The target is a DoxX family protein from the Terrabacteria group.

Target sequence: MNFQKNGLSTVLSAMGVLHFVKAKTFESIVPPQLPGPARFYNFASGLWEIATGALLRRRATRGFGGASAFALFAAVWPANMYHAWIERKAGWPKKLYHIIRQPLQVLLMMYAWNIAKHEA

Starting minibinder: SPADEAGRFFFEVVGLALRGDFGLSDEDQAMAVQGAAQFAMAVMFFEQLRQERRERRRERREDHQ

Predicted complex (target, then binder):
């Protein structure tokens, strides 16, 4: 596998597919405060991830794929922050996970923006 | 390469999730897979930046030659 060229597309596509194959797993992390069923948010985010992965694969749409990925990462970041908040008193491994996850999200948005800028 | 290693690690985690071998709650499993994906994509970004810097240095040398 060549992750250096199509890594973002490959990981997003895999994550998107996983949302449908392991629906119960990903439904469990949908914030309960959101209106409507967790299945809707899981399905919508999974489809968004698959669509973004497909856009990143084509030269003609790779710039738009980067913009879509940026929007996706920004949209899910509040959910990541919510989980960090509700687990703020968890043991050391979970606490470290959430601390590291936040700056990683910034890096992913920078990655997506770099693609959008270079390919637009 | 680090990007290839990170990608293989991510798919190992996906494989565990698909088999149900984690022994984790659904919530913890989802977070583990997401964390592996974030890590792998971050590694891929740094590798791409490193390659872009190498490409620019090569182009500058070719322009002077």
């Amino acid at each position: 596998m060549n992750f250096q060229k199509n890594g973002l597309s490959t990981v997003l596509s895999a994550m998107g597919v996983l949302h449908f194959v392991k629906a119960k797993t990903f439904e469990s992390i949908v914030p309960p405060q959101l209106p409507g069923p967790a299945r809707f948010y899981n399905f919508a985010s999974g489809l968004w991830e698959i669509a973004t992965g497909a856009l990143l694969r084509r030269r003609a749409t790779r710039g738009f794929g980067g913009a879509s990925a940026f929007a996706l990462f920004a949209a899910v970041w509040p959910a990541n922050m919510y989980h960090a908040w509700i687990e703020r008193k968890a043991g050391w491994p979970k606490k470290l996970y959430h601390i590291i996850r936040q700056p990683l999200q910034v890096l992913l948005m920078m990655y997506a923006w770099n693609i959008a800028k270079h390919e637009a | 390469s680090p990007a290839d290693e990170a990608g293989r690690f991510f798919f190992e985690v996906v494989g565990l999730a698909l088999r149900g071998d984690f022994g984790l709650s659904d919530e913890d499993q989802a977070m583990a897979v997401q964390g592996a994906a974030q890590f792998a994509m971050a590694v891929m970004f740094f590798e791409q930046l490193r390659q872009e810097r190498r490409e620019r240095r090569r182009e500058r040398r070719e322009d002077h030659q």

All structures and binding outcomes here were computed, and none was measured.

## Design 1: positions 7 and 42

With G to W at position 7 and A to V at position 42, the binder's predicted hold on the target loosened. W7 lay against the target's F3, G7, T10 and V11, and V42 against its L104, L107 and L108. However, binder S1 and D4 lost their hydrogen bonds to the target's N-terminus, so the added bulk may have displaced existing contacts.

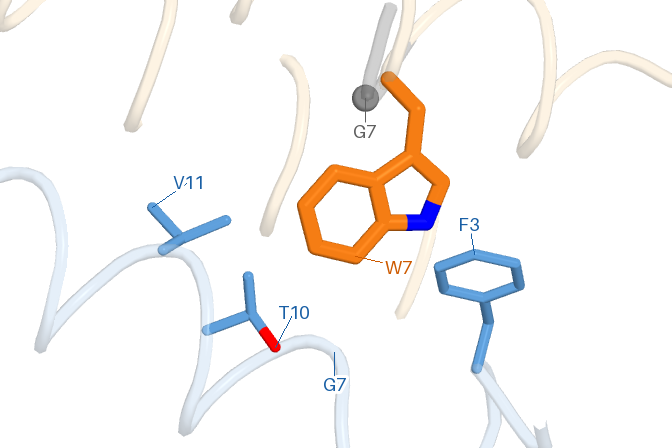
G to W at position 7 beside target F3, G7, T10 and V11, with the old side chain gray, the new one orange and target residues blue. Throughout, dashed lines are the polar contacts of just the one model drawn; a bond that most other predictions lack is treated as absent in the text.

## Design 2: positions 8, 34 and 47

Combining R to Y at position 8, Q to D at position 34 and E to Q at position 47 gave about as good a predicted binder as the parent. D34 traded a hydrogen bond and packing against target R101 for a salt bridge, apparently an even exchange. Neither Y8 nor Q47 engaged the target steadily.

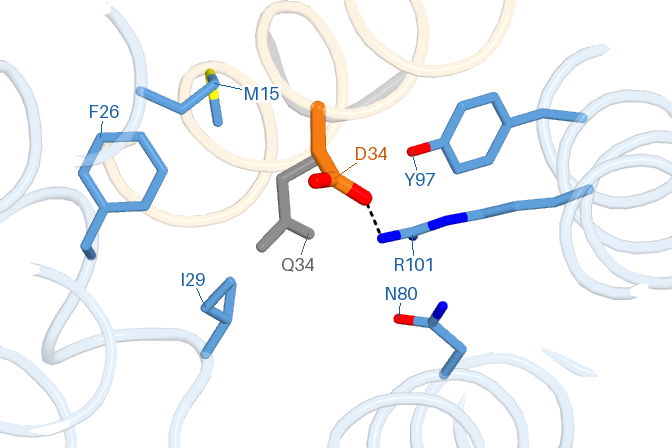
Q to D at position 34, with target F26, Y97 and R101.

## Design 3: positions 30, 38 and 52

After A to V at position 30, Q to R at position 38 and E to A at position 52, computed affinity stood below the parent's. R38 kept a hydrogen bond to target Q105 but brought a positive charge close to target R101, a likely penalty. V30 reached the same residues as the alanine, while nearby binder D26, E27 and Q29 lost contacts. A52 made no lasting contact.

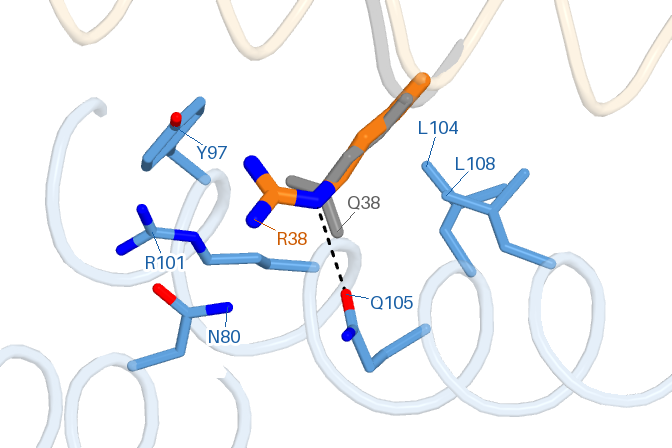
Q to R at position 38, with target R101, L104, Q105 and L108.

## Design 4: positions 51 and 64

Q to R at position 51 and H to P at position 64 left predicted binding about flat. R51 hydrogen-bonded to the backbone of target Q4, a residue the glutamine had already engaged. Position 64 stayed clear of the interface.

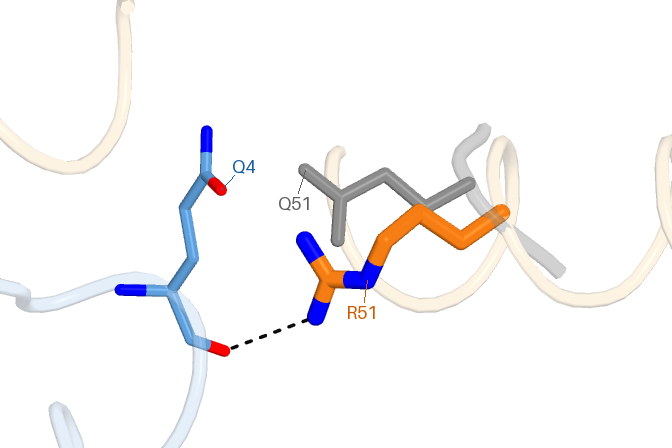
Q to R at position 51, with target Q4.

## Design 5: positions 30 and 38

In the design with A to L at position 30 and Q to R at position 38, the modelled interaction was weakened. R38 again sat near the like charge of target R101. L30, although larger than alanine, lost target I29, and binder A17 and L18 also lost contacts. Either mutation could have been responsible.

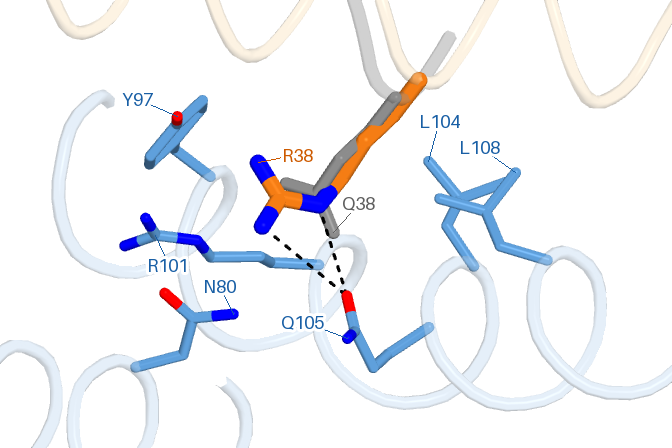
Q to R at position 38, with target Y97, R101, Q105 and L108.

## Design 6: positions 45 and 47

As for F to I at position 45 and E to A at position 47, predicted binding stayed roughly where it was. I45 kept target Y111 and exchanged L107 and M110 for L8 and L108, plausibly one greasy contact surface for another. Binder E47 had only grazed target Q4, so there was little to lose.

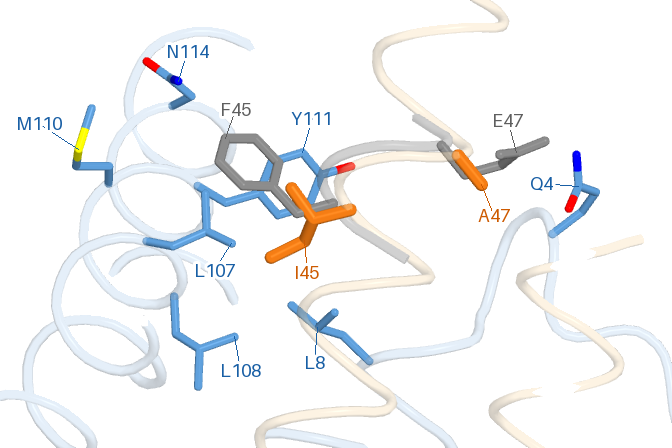
F to I at position 45 and E to A at position 47, with target Q4, L8, L108 and Y111.

## Design 7: positions 10 and 39

With F to I at position 10 and F to Y at position 39, the computed grip slackened. The ring of binder F10 had covered target V11, A14 and M15, whereas isoleucine only brushed V11. Position 39 hardly reached target L104 either way, making the lost packing at 10 the likelier cause.

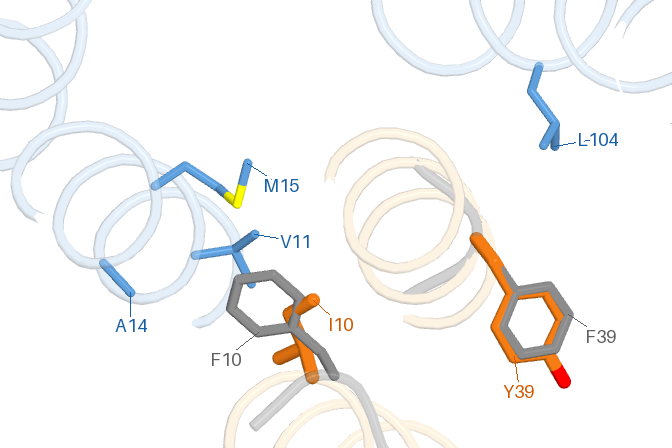
F to I at position 10 and F to Y at position 39, with target V11, A14, M15 and L104.

## Design 8: positions 28, 30 and 44

D to Y at position 28, A to D at position 30 and M to Q at position 44 made a worse predicted binder than the parent. Y28 gave up the salt bridge to target K94, although binder E27 formed one instead. D30 lost the target's F26 and I29, and Q44 lost its V11 while hydrogen-bonding to the L8 backbone. Polar groups probably suited these hydrophobic patches poorly.

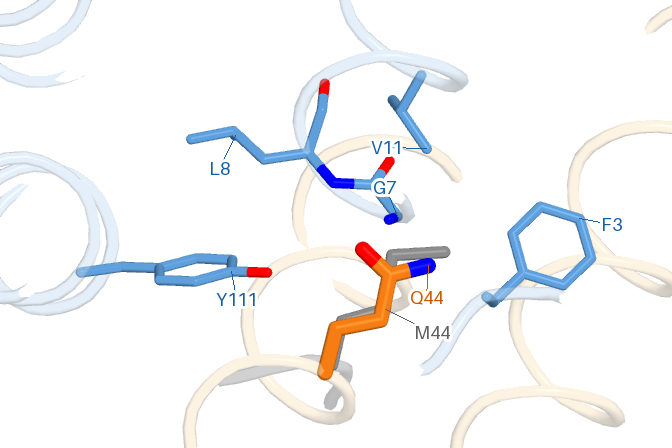
M to Q at position 44, with target F3, G7, L8, V11 and Y111.

## Design 9: positions 38, 44 and 46

Following Q to E at position 38, M to F at position 44 and F to L at position 46, predicted affinity rose above the parent's. E38 formed a salt bridge with target R101 while still resting against R101 and L108. F44 set its ring against target G7, V11 and Y111, and L46 let go of target L107. Charge pairing and aromatic packing could both have helped. This design became the parent.

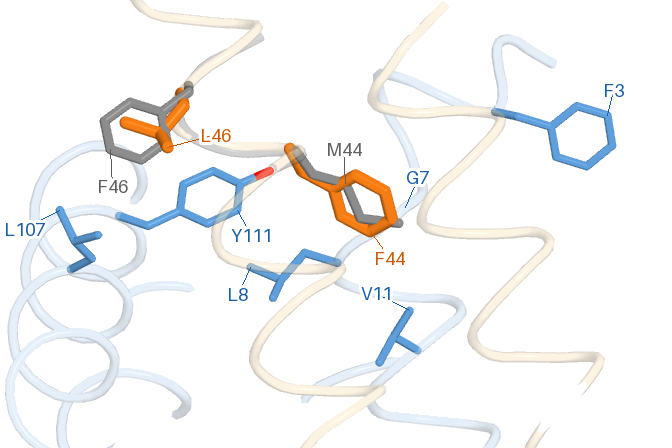
M to F at position 44 and F to L at position 46, with target G7, V11, L107 and Y111.

## Design 10: positions 10 and 38

F to Y at position 10 and E to F at position 38 brought modelled binding down. Y10 kept its packing and added a hydrogen bond to the backbone of target M15. F38 spread over target R101, L104, Q105 and L108 but could not form the salt bridge, suggesting that charge mattered more here than coverage.

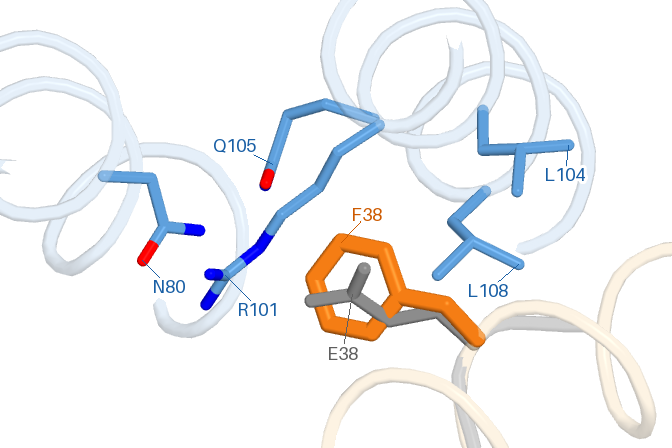
E to F at position 38, with target R101, L104, Q105 and L108.

## Design 11: positions 38 and 44

With E to D at position 38 and F to Y at position 44, the predicted interaction weakened. The shorter D38 kept the salt bridge to target R101 but no longer packed against it. Y44 retained the phenylalanine's partners and added target F3. Glutamate's reach may have mattered, or the hydroxyl may have been unwelcome among hydrophobic neighbours.

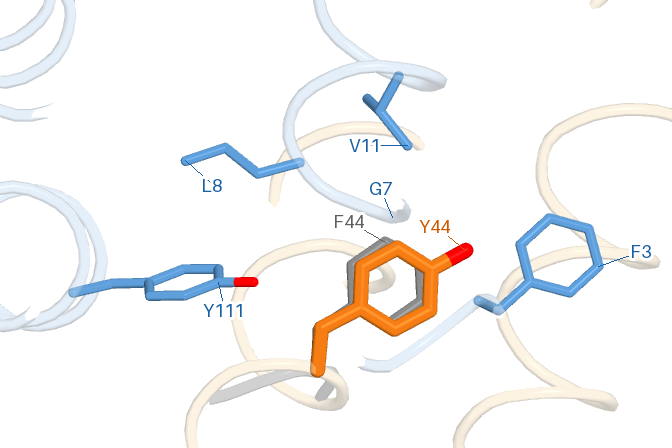
F to Y at position 44, with target F3, G7, V11 and Y111.

## Design 12: positions 33, 41 and 45

Turning to V to Y at position 33, M to W at position 41 and F to V at position 45, computed binding got much worse. W41 occupied the methionine's pocket of target L8, V11, L12, F73 and L108. Y33 extended to target K22 and T25, and V45 swapped target M110 for L107. Binder E27 and Q29 lost contacts, hinting that the larger rings crowded the helix, though the contacts did not single out a cause.

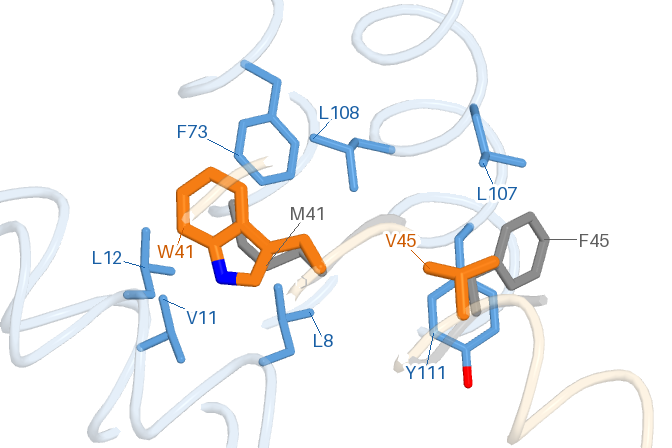
M to W at position 41 and F to V at position 45, with target L8, V11, L12, F73, L107 and Y111.

## Design 13: positions 26 and 38

With D to N at position 26 and E to G at position 38, the predicted hold loosened. N26 reproduced the aspartate's contacts with target K24 and T25. G38 lost the salt bridge and packing with target R101, and glycine also tends to destabilize helices, so it was the more probable cause.

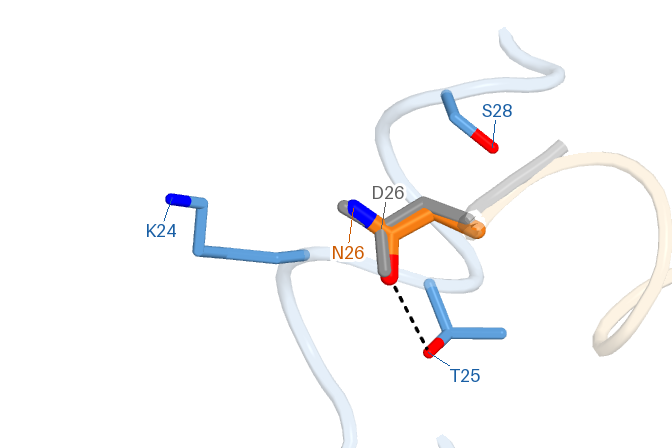
D to N at position 26, with target K24, T25 and S28.

## Design 14: positions 27 and 33

E to W at position 27 and V to I at position 33 yielded a better predicted binder than the parent. Binder E27 had sat near the like charge of target E87. Tryptophan removed that repulsion, hydrogen-bonded to E87 and extended the packing to target H83, I86 and E87. I33 kept target M15 and F26 but lost L18. W27 looked the larger contributor, though it was not tested alone. Both mutations were carried forward.

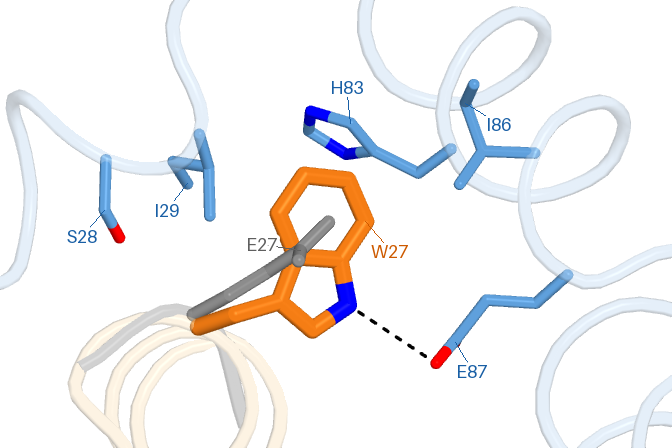
E to W at position 27, with target S28, I29, H83, I86 and E87.

## Design 15: positions 48 and 52

After Q to M at position 48 and E to S at position 52, computed affinity stood about level with the parent's. M48 lost the hydrogen bond to target N114, and S52 gave up a marginal contact with the same residue. This edge of the interface seemed to contribute little.

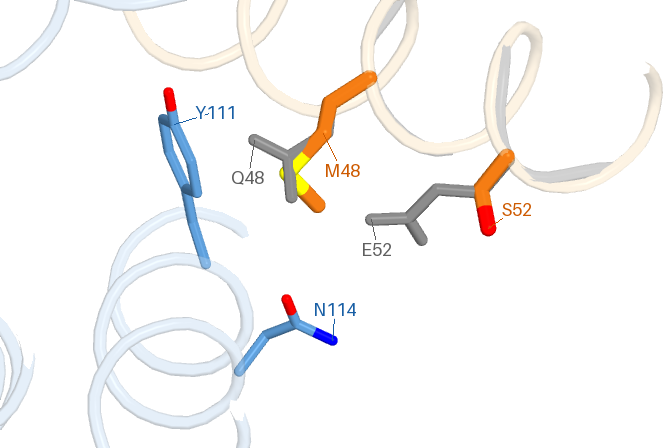
Q to M at position 48 and E to S at position 52, with target Y111 and N114.

## Design 16: positions 45 and 46

F to M at position 45 and L to K at position 46 lowered predicted binding. M45 left target L107, M110 and N114 for L8, F73, A112 and I115, while K46 lay against target Y111. Binder M41 lost target V11 and L108, and binder F44 lost Y111, so the rearrangement may have disturbed the central packing.

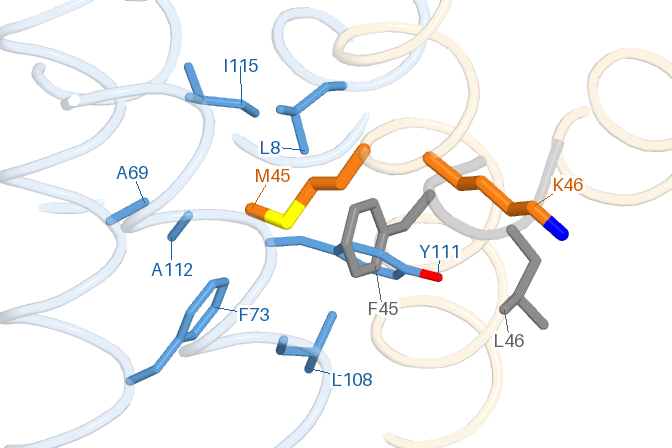
F to M at position 45 and L to K at position 46, with target L8, F73, Y111, A112 and I115.

## Design 17: positions 22 and 41

In the design with F to D at position 22 and M to F at position 41, the modelled interaction was strengthened. F41 touched the same target residues as methionine: L8, V11, L12, F73 and L108. A rigid ring smaller than tryptophan's may have filled that pocket more snugly. Position 22, in the binder's loop, made no stable target contact either way, but an indirect effect remained possible. This became the new parent.

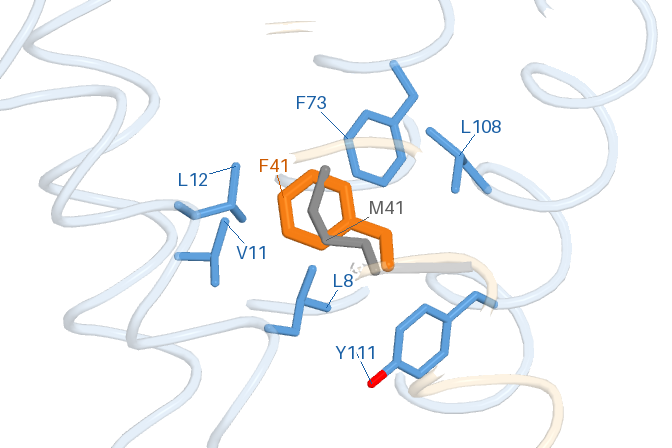
M to F at position 41, with target L8, V11, L12, F73 and L108.

## Design 18: positions 10 and 31

Now, with F to E at position 10 and M to W at position 31, predicted binding got far worse. E10 lost target A14 and M15 and put a charge on a hydrophobic surface. W31 reached target N80 and R101, but binder Q34 lost its hydrogen bond to R101 and binder W27 its packing on target E87. Both mutations may have been costly.

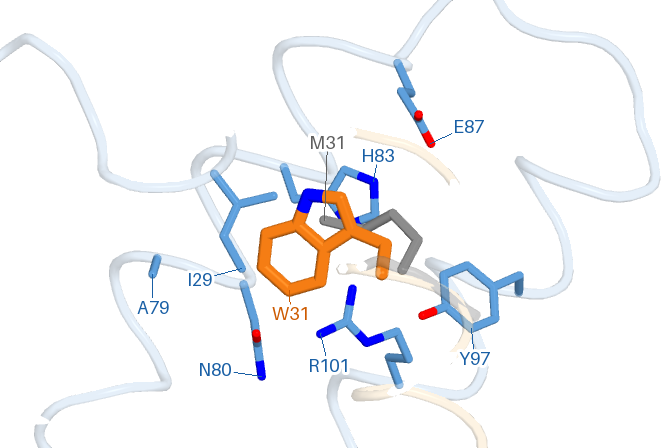
M to W at position 31, with target I29, N80, H83, Y97 and R101.

## What the predictions favored

The best overall was design 17, which was predicted to bind far better than the start. It carried D22, W27, I33, E38, F41, F44 and L46.

Final sequence: SPADEAGRFFFEVVGLALRGDDGLSDWDQAMAIQGAAEFAFAVFFLEQLRQERRERRRERREDHQ

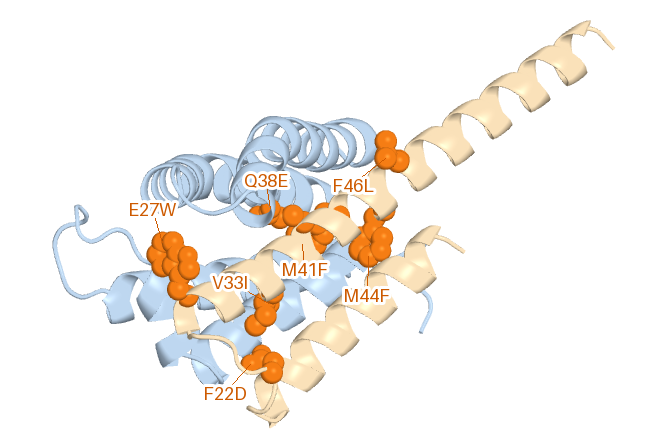
The final complex, with the target pale blue, the binder pale orange and the side chains that differ from the start as orange spheres.

The predictions favored hydrophobic packing along the target's helices, with phenylalanine at binder position 10 over target V11, A14 and M15, at 41 in the pocket around target F73, and at 44 against target V11 and Y111. Position 45 accepted phenylalanine or isoleucine. They also favored glutamate at binder position 38, opposite target R101, and tryptophan at 27, beside target H83, I86 and E87. Alanine at 30, methionine at 31 and valine or isoleucine at 33 completed the packing, while the mutations tried from 47 onward seemed to matter little.

Because mutations always came in groups, these preferences remain inferences. The predictions argued against a positive charge facing target R101, against losing the salt bridge or side-chain length at binder position 38, and against polar groups at 10, 30 and 44. They also discouraged extra bulk at 7 and 30, tryptophan at 31 or 41 and tyrosine at 33.